The target is a bacterial member of the universal stress protein family. Its site centers on a beta strand near the end of the chain, flanked by helices and loops, where a 63-residue minibinder lays a strand of its own. Every structure and every verdict on binding here comes from computation, not from experiment.

Target sequence: MKFSKIMVGVEESPDALKAFHYAIQKAKEEQAELVIVSILEEKEINVYQSLDKNYWQEQLAKLEKQTEKYQQEALANGIDKVSVIVNEGNPGELIINKLIPLNKPDLLIIGSKSTSKLKSFFGSQAAYMARYAPISVMIIR

Starting binder: MMAYKVTIDAVYKDIPMTIILIIPQKDGMTKEDAKEEALAFVKSLGFEDMEASVEEIELEEQQ

Modelled complex:
Amino acid sequence: MKFSKIMVGVEESPDALKAFHYAIQKAKEEQAELVIVSILEEKEINVYQSLDKNYWQEQLAKLEKQTEKYQQEALANGIDKVSVIVNEGNPGELIINKLIPLNKPDLLIIGSKSTSKLKSFFGSQAAYMARYAPISVMIIR
Amino acid sequence: MMAYKVTIDAVYKDIPMTIILIIPQKDGMTKEDAKEEALAFVKSLGFEDMEASVEEIELEEQQ
């Protein structure tokens, strides 16, 4: 089994950073294309922030700049083909129902977002993707 | 199309990970055959302390 196109979900968490670094190593070993996905999640938006489209545009621009830094890191590590996708919405649903069908990766790498209090407990987004992904998945716990 | 979904809890260089592999069902392949194939593959990637489960799933045909 060999992977040719690896999708990695990145976010500000220790597990996601480990997932990103593993994805770089795996893409290098497999000589695979890397697709870096960042999703601005709506679940942390309060009602005042949801009415301010300048706030949304600022948060999206920050995420785009951060994702570009991840892309540059992957390129600097010798990955030949690196693309980025920045979307907003529900990460699990977007990745499973839109991004995988459009980009056709053969491996998804994600962090679990588990807390230290619930050591073997996956976050709801990771659990959704683990259950419904039509491709192989690797989850950093 | 029918496939086996093998879920493997394992450790890579002290990092706990879950690996989920989708293995298309071949003529005469059993759940145990799919589990053994998946474990051998994950071991070849340098994972240790592996624990696996397998379920049969149906994948929608892609054109």

In the starting model, the binder's second strand forms backbone hydrogen bonds with target V137, I139 and R141, while its first strand and its helix add side-chain contacts. Each trial mutates the binder and is compared with the baseline, the best design so far.

Trial 1: what comes of changing I to Y at position 20? On the binder's second strand, I20 rests against target A130 and V137 and pairs with the V137 backbone.

Result: The design ranks far worse, and the model cannot place it reliably on the target. Tyrosine is probably too bulky for this spot and disrupts the strand pairing.

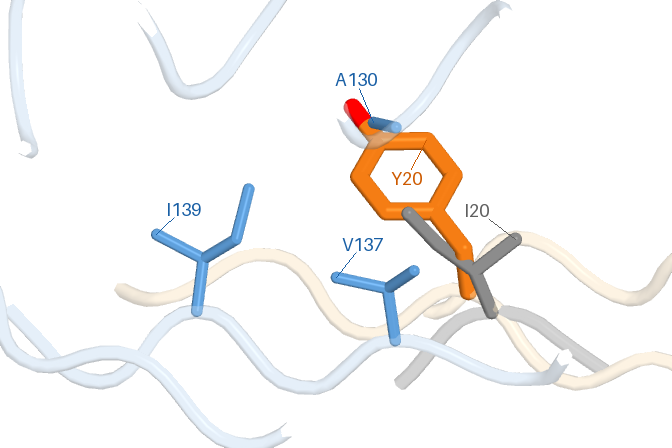
I to Y at position 20, with the old side chain gray, the new one orange, and target A130, V137 and I139 blue. In every panel, a dashed line is a polar contact in that particular model; the text follows the consensus of the predictions, so the two can differ.

Trial 2: how does F to S at position 41 fare? F41 extends from the binder's helix to meet target M1 and F3.

Result: This mutation is computed to be strongly unfavorable. Serine only grazes target M1 and loses F3, while binder M17 loses target M138. A small polar group likely leaves this hydrophobic patch uncovered.

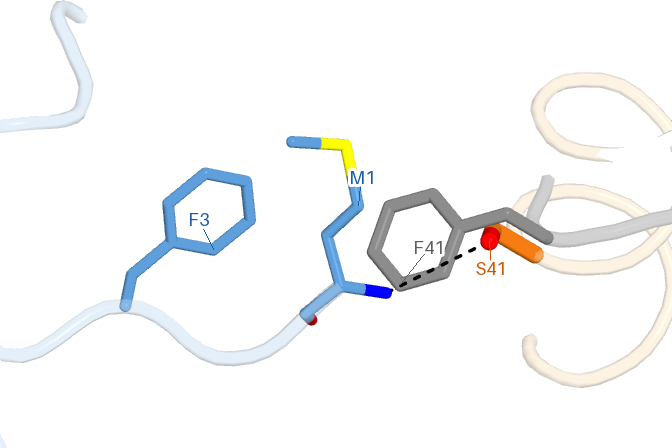
F to S at position 41, beside target M1 and F3.

Trial 3: what about K to D at position 13, a loop residue with no stable target contact?

Result: It ranks far worse. Aspartate makes no lasting contact either, and binder L21 gains one with target M1, so the contacts do not explain the drop. The charge reversal may play a part.

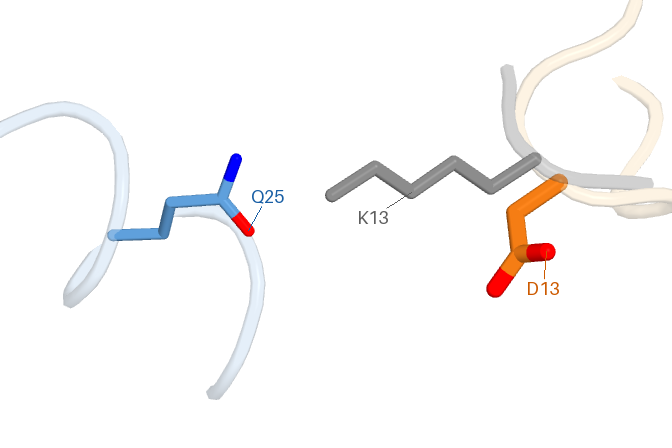
K to D at position 13, with target Q25.

Trial 4: what does K to F at position 5 do? From the binder's first strand, K5 hydrogen bonds to the backbone of target A130 and R131.

Result: The change is computed to be highly unfavorable. The binder docks differently, with F5 against target L118. Phenylalanine's side chain cannot donate hydrogen bonds, so the mutation probably removes an anchor that sets the binder's position.

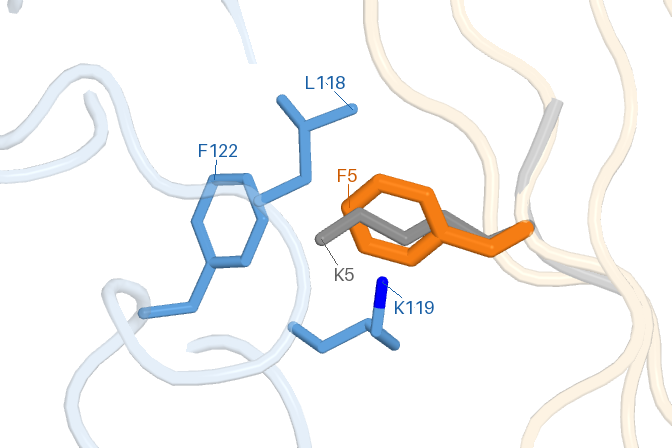
K to F at position 5, with the old binder overlaid on the new pose near target L118, K119 and F122.

Trial 5: how do M to I at position 17 and F to Y at position 41 work together? Binder M17, on the second strand, touches target Y22, M138 and I140, while F41 covers target M1 and F3.

Result: The pair ranks worse. I17 retains only target I140. Y41 keeps the ring's contacts and adds a hydrogen bond to target K26, and binder L21 reaches target M1. Isoleucine's shorter reach is a plausible cause, but this trial cannot separate the mutations.

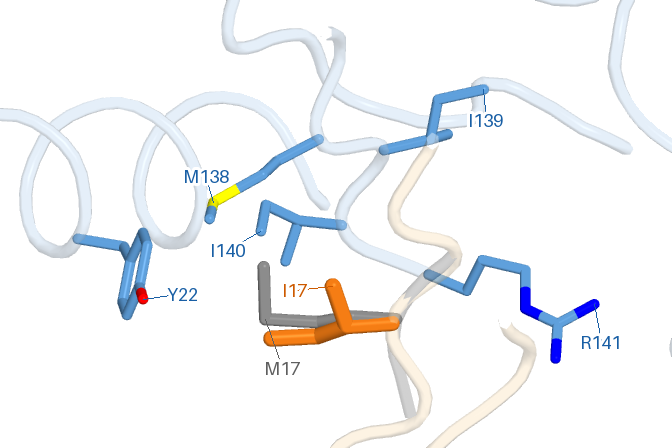
M to I at position 17, among target Y22, M138, I139, I140 and R141.

Trial 6: what follows from I to M at position 15 plus I to V at position 19? Both lie on the second strand, where I15 brushes target I140 and I19 leans on target M138.

Result: This design ranks better, and both mutations enter the baseline. M15 settles against target K18 and I140, while V19 still meets M138. Flexible methionine may reach surface that branched isoleucine cannot, although the credit belongs to the pair.

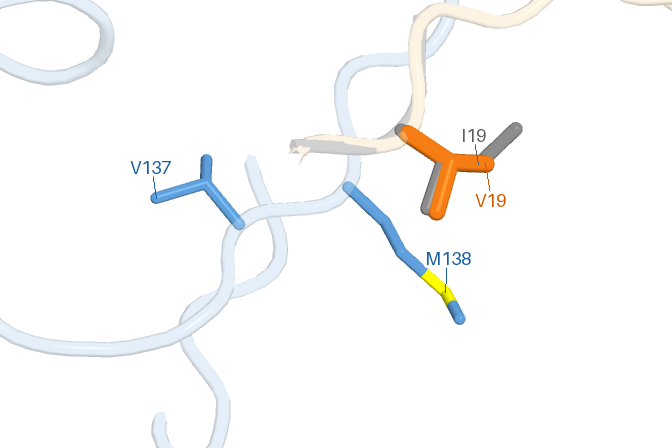
I to V at position 19, next to target V137 and M138.

Trial 7: what happens with A to G at position 10 and E to D at position 56? A10, on the first strand, skims target R141, and E56, on the third, has no regular partner on the target.

Result: The ranking is about the same, so neither is kept. Neither new residue holds a target contact, suggesting there is little to lose here.

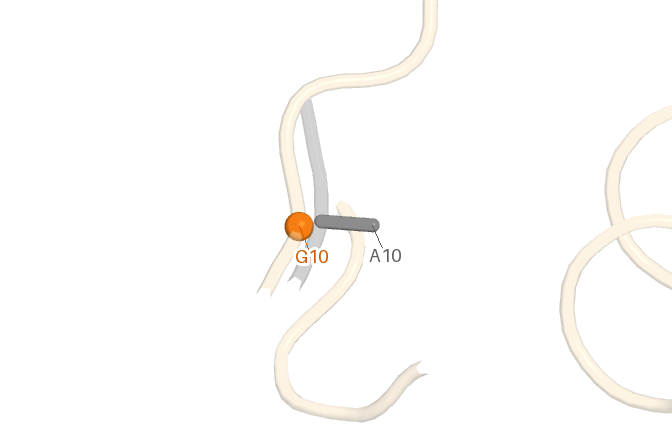
A to G at position 10, with no target residue near enough to show.

Trial 8: how does F to Y at position 41 fare alone? In the baseline, the phenylalanine still lies against target M1 and F3.

Result: The mutation is computed to be favorable and joins the baseline. Tyrosine preserves those contacts and hydrogen bonds to target K26. It likely suits a greasy patch with a polar rim, offering a ring to one and a hydroxyl to the other. This casts suspicion on position 17 in trial 5.

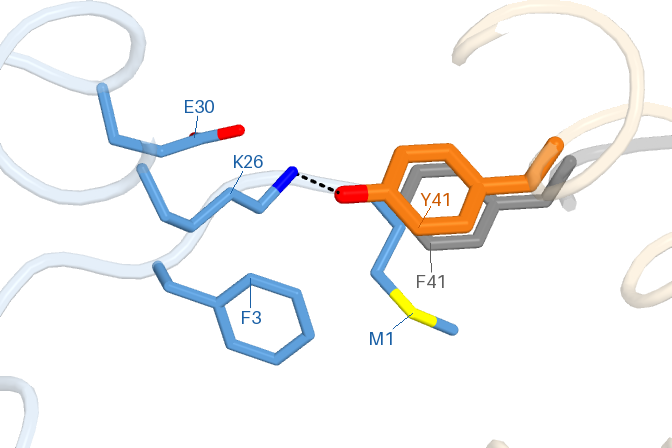
F to Y at position 41, with target M1, F3, K26 and E30.

Trial 9: what is the effect of E to I at position 48, a loop residue that does not consistently touch the target?

Result: It is computed to be roughly neutral, and the baseline stands. Isoleucine finds no partner either. Binder M15 loses target I140 and binder M17 loses target M138, apparently at little cost.

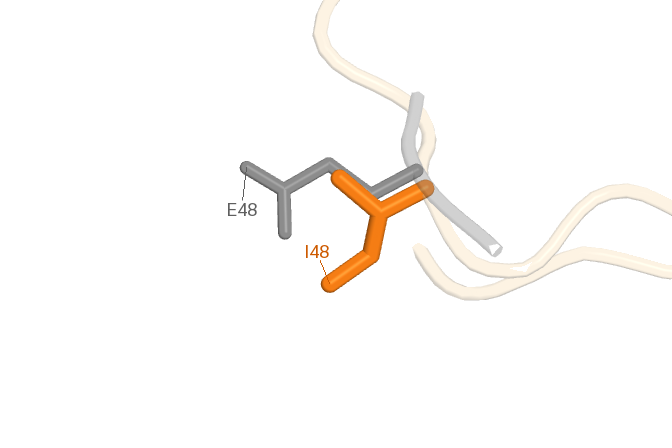
E to I at position 48, with no target residue in drawing range.

Trial 10: what about I to M at position 22? This second-strand isoleucine sits against target I135 and has a backbone hydrogen bond to S136.

Result: The design ranks about level and is not adopted. Methionine keeps those interactions and adds target P134, while binder M17 and T18 lose hydrogen bonds to target R141. These changes may offset each other, or may simply matter little.

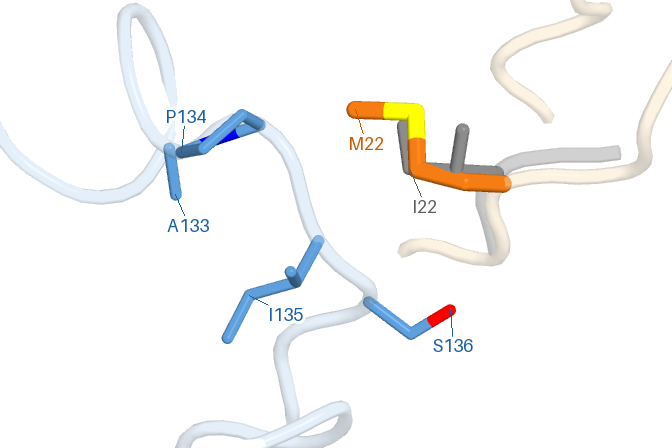
I to M at position 22, alongside target A133, P134, I135 and S136.

Trial 11: what if M to I at position 17 accompanies I to M at position 22? Binder M17 spans target Y22, M138 and I140, with a backbone hydrogen bond to R141. Binder I22 meets target I135 and S136.

Result: The combination is computed to be unfavorable. Binder M22 makes the same contacts as in trial 10, but I17 holds only target I140. Since the position 22 mutation is neutral alone, the cost points to position 17, where a shorter, branched side chain seems to fill the space less well.

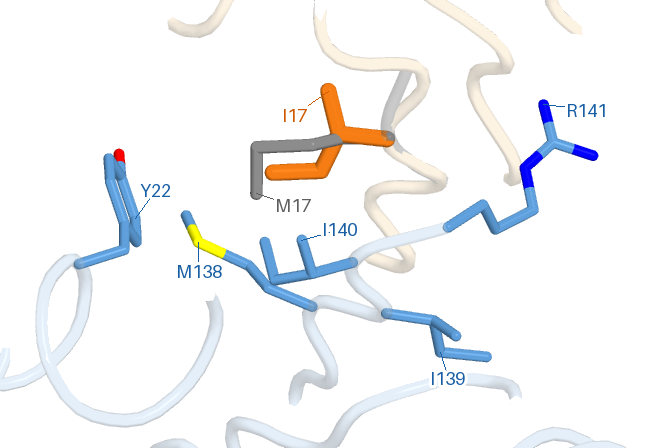
M to I at position 17, facing target Y22 and M138 through R141.

Trial 12: how does Y to L at position 12 turn out? On the binder's first strand, Y12 lies against target Y22.

Result: The ranking hardly moves, and tyrosine stays. Leucine touches the same target ring, which suggests that hydrophobic contact is enough here and aromaticity is optional.

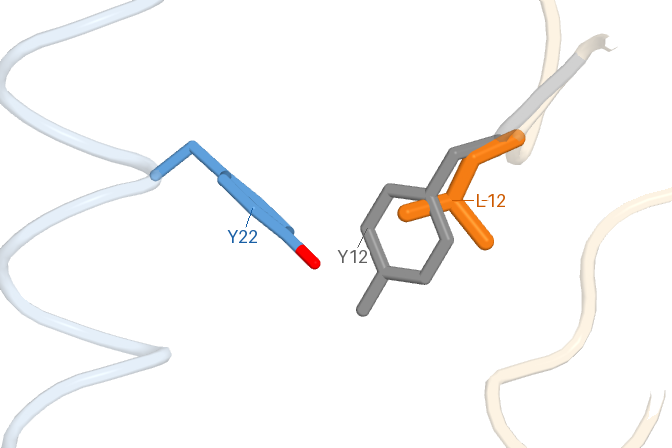
Y to L at position 12, beside target Y22.

Trial 13: what does P to E at position 16 bring? This second-strand proline rests on target R141, and their backbones share a hydrogen bond.

Result: The mutation is computed to be about neutral and is left out. Glutamate retains both interactions, though binder M17 and T18 lose hydrogen bonds to that arginine. Placing opposite charges close together does not guarantee a predicted gain.

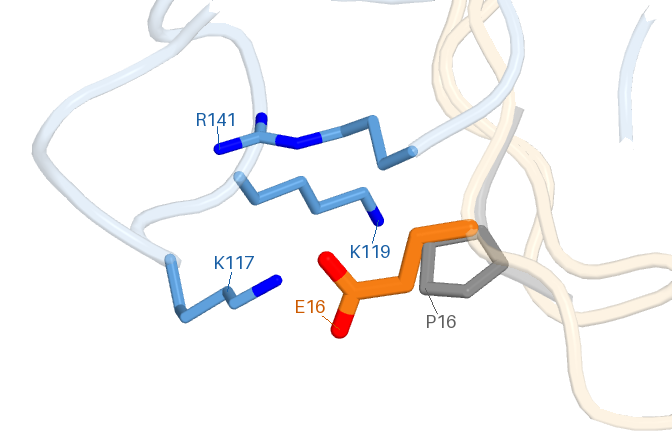
P to E at position 16, with target K117, K119 and R141.

Trial 14: what comes of V to I at position 11, a first-strand residue without a persistent target contact?

Result: It ranks about even, leaving the baseline unchanged. Isoleucine does not engage the target either. Binder M15 loses target I140, and binder M17 loses target M138 and its bond to R141, so these particular contacts appear dispensable.

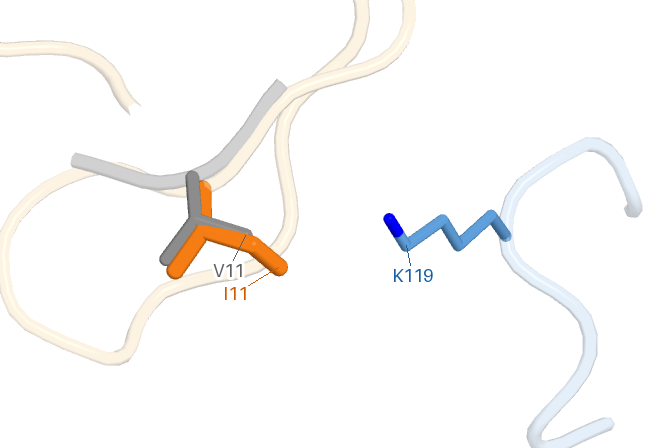
V to I at position 11, near target K119.

Trial 15: how about D to G at position 14? D14 occupies a binder loop and makes no sustained contact with the target.

Result: The computed effect is negligible, and aspartate remains. Glycine adds no contact, and the loop seems to tolerate losing this side chain.

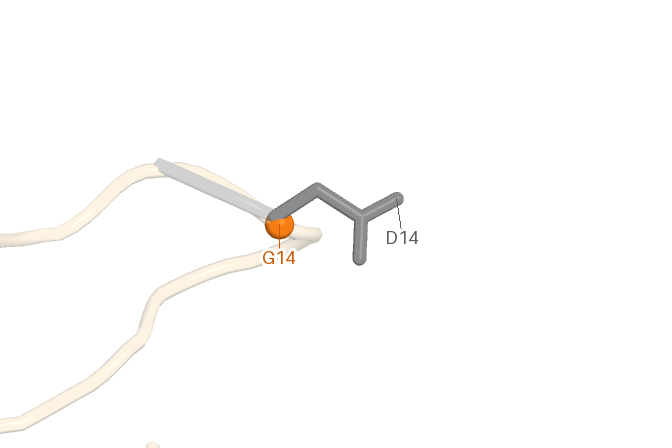
D to G at position 14, with no target residue close enough to appear.

Trial 16: what happens with K to Y at position 5? The baseline's lysine still bonds to the backbone of target A130 and R131.

Result: The design ranks far worse. Y5 finds no stable contact and the binder shifts, with I20 losing its packing against target V137 and M17 its bond to target R141. Both aromatic replacements displace the binder, supporting the idea that lysine's long, amine-tipped chain holds it in place.

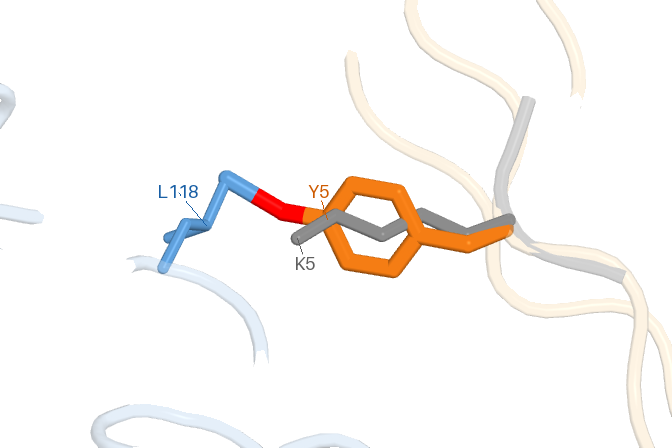
K to Y at position 5, with the old binder superimposed on the new pose near target L118.

Trial 17: how do Y to H at position 12 and M to I at position 17 combine? Both original residues touch target Y22, and M17 also engages target M138, I140 and R141.

Result: Together they are computed to be strongly unfavorable. H12 has no lasting target contact, and I17 keeps only target Y22 and I140. Binder M15 also loses target K18, and binder T18 its bond to target R141. The more polar histidine may compound the cost of isoleucine, but it is not tested alone.

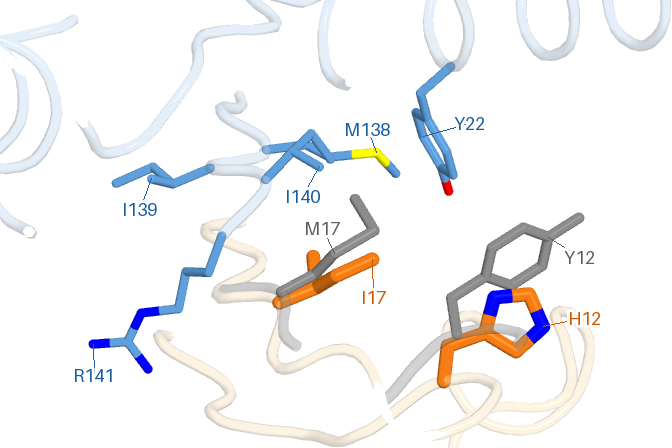
Y to H at position 12 and M to I at position 17, around target Y22 and M138 through R141.

Trial 18: what follows from I to V at position 22 with F to Y at position 47? Binder I22 contacts target I135 and S136, while F47, in a loop, lightly touches target Y22.

Result: This pair ranks far worse. V22 preserves its contacts and Y47 hydrogen bonds to target Y22. Elsewhere, binder M17 loses target M138 and R141, and binder T18 loses target F122. The strand may sit less well, but similar M17 losses are tolerated in trial 14, so the cause is uncertain and neither mutation can be singled out.

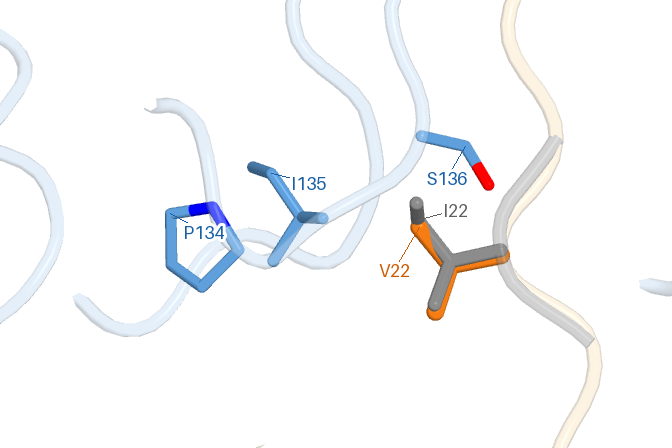
I to V at position 22, next to target P134, I135 and S136.

Trial 19: what does L to V at position 59 do? On the binder's third strand, L59 makes only glancing contact with target P134.

Result: It ranks about the same and is not carried forward. Valine sits more fully against P134, while binder M15 loses target I140 and binder T18 its bond to target R141, perhaps an even trade.

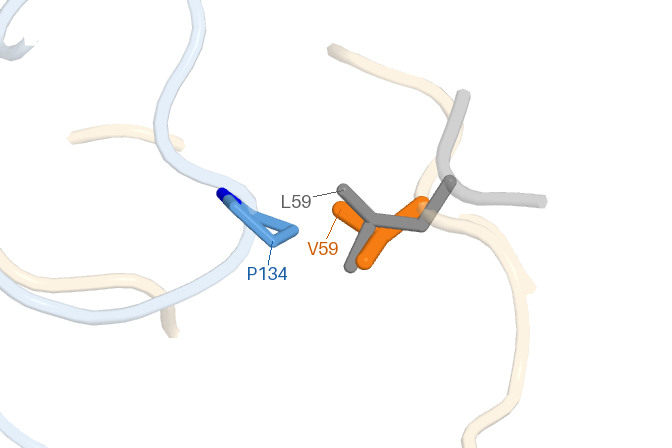
L to V at position 59, beside target P134.

The best design is the baseline from trial 8, which carries I to M at position 15, I to V at position 19 and F to Y at position 41. It ranks far better than the start, and its interface is predicted with confidence.

Final binder: MMAYKVTIDAVYKDMPMTVILIIPQKDGMTKEDAKEEALAYVKSLGFEDMEASVEEIELEEQQ

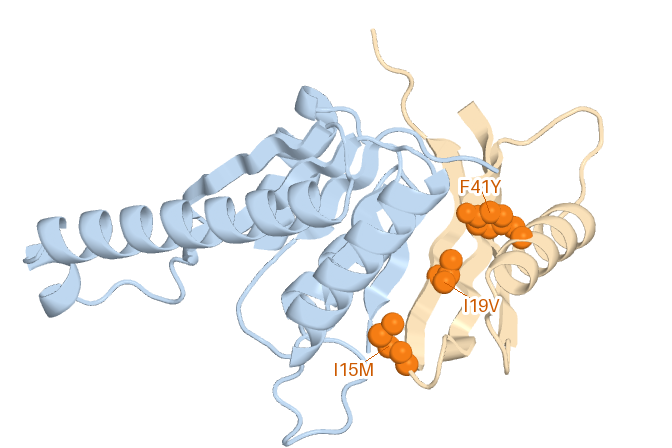
The final complex, with the target pale blue, the binder pale orange, and side chains that differ from the start as orange spheres.

For this target, the predictions favor a binder strand that pairs with the backbone of target V137, I139 and R141 and carries well-fitted hydrophobic side chains. On the binder, that means long, flexible methionine at 17, isoleucine at 20, and methionine at 15 together with valine at 19. Position 22 accepts isoleucine or methionine. Around that strand, the models prefer lysine at 5 to bond with the target backbone, tyrosine or leucine at 12 against target Y22, and tyrosine at 41 to cover target M1 and F3 while reaching K26.

The predictions disfavor aromatic rings at binder position 5, tyrosine at 20, isoleucine at 17, serine at 41 and aspartate at 13, as well as valine at 22 combined with tyrosine at 47. Most mutations away from the interface make little computed difference, and an added contact is no promise of tighter predicted binding.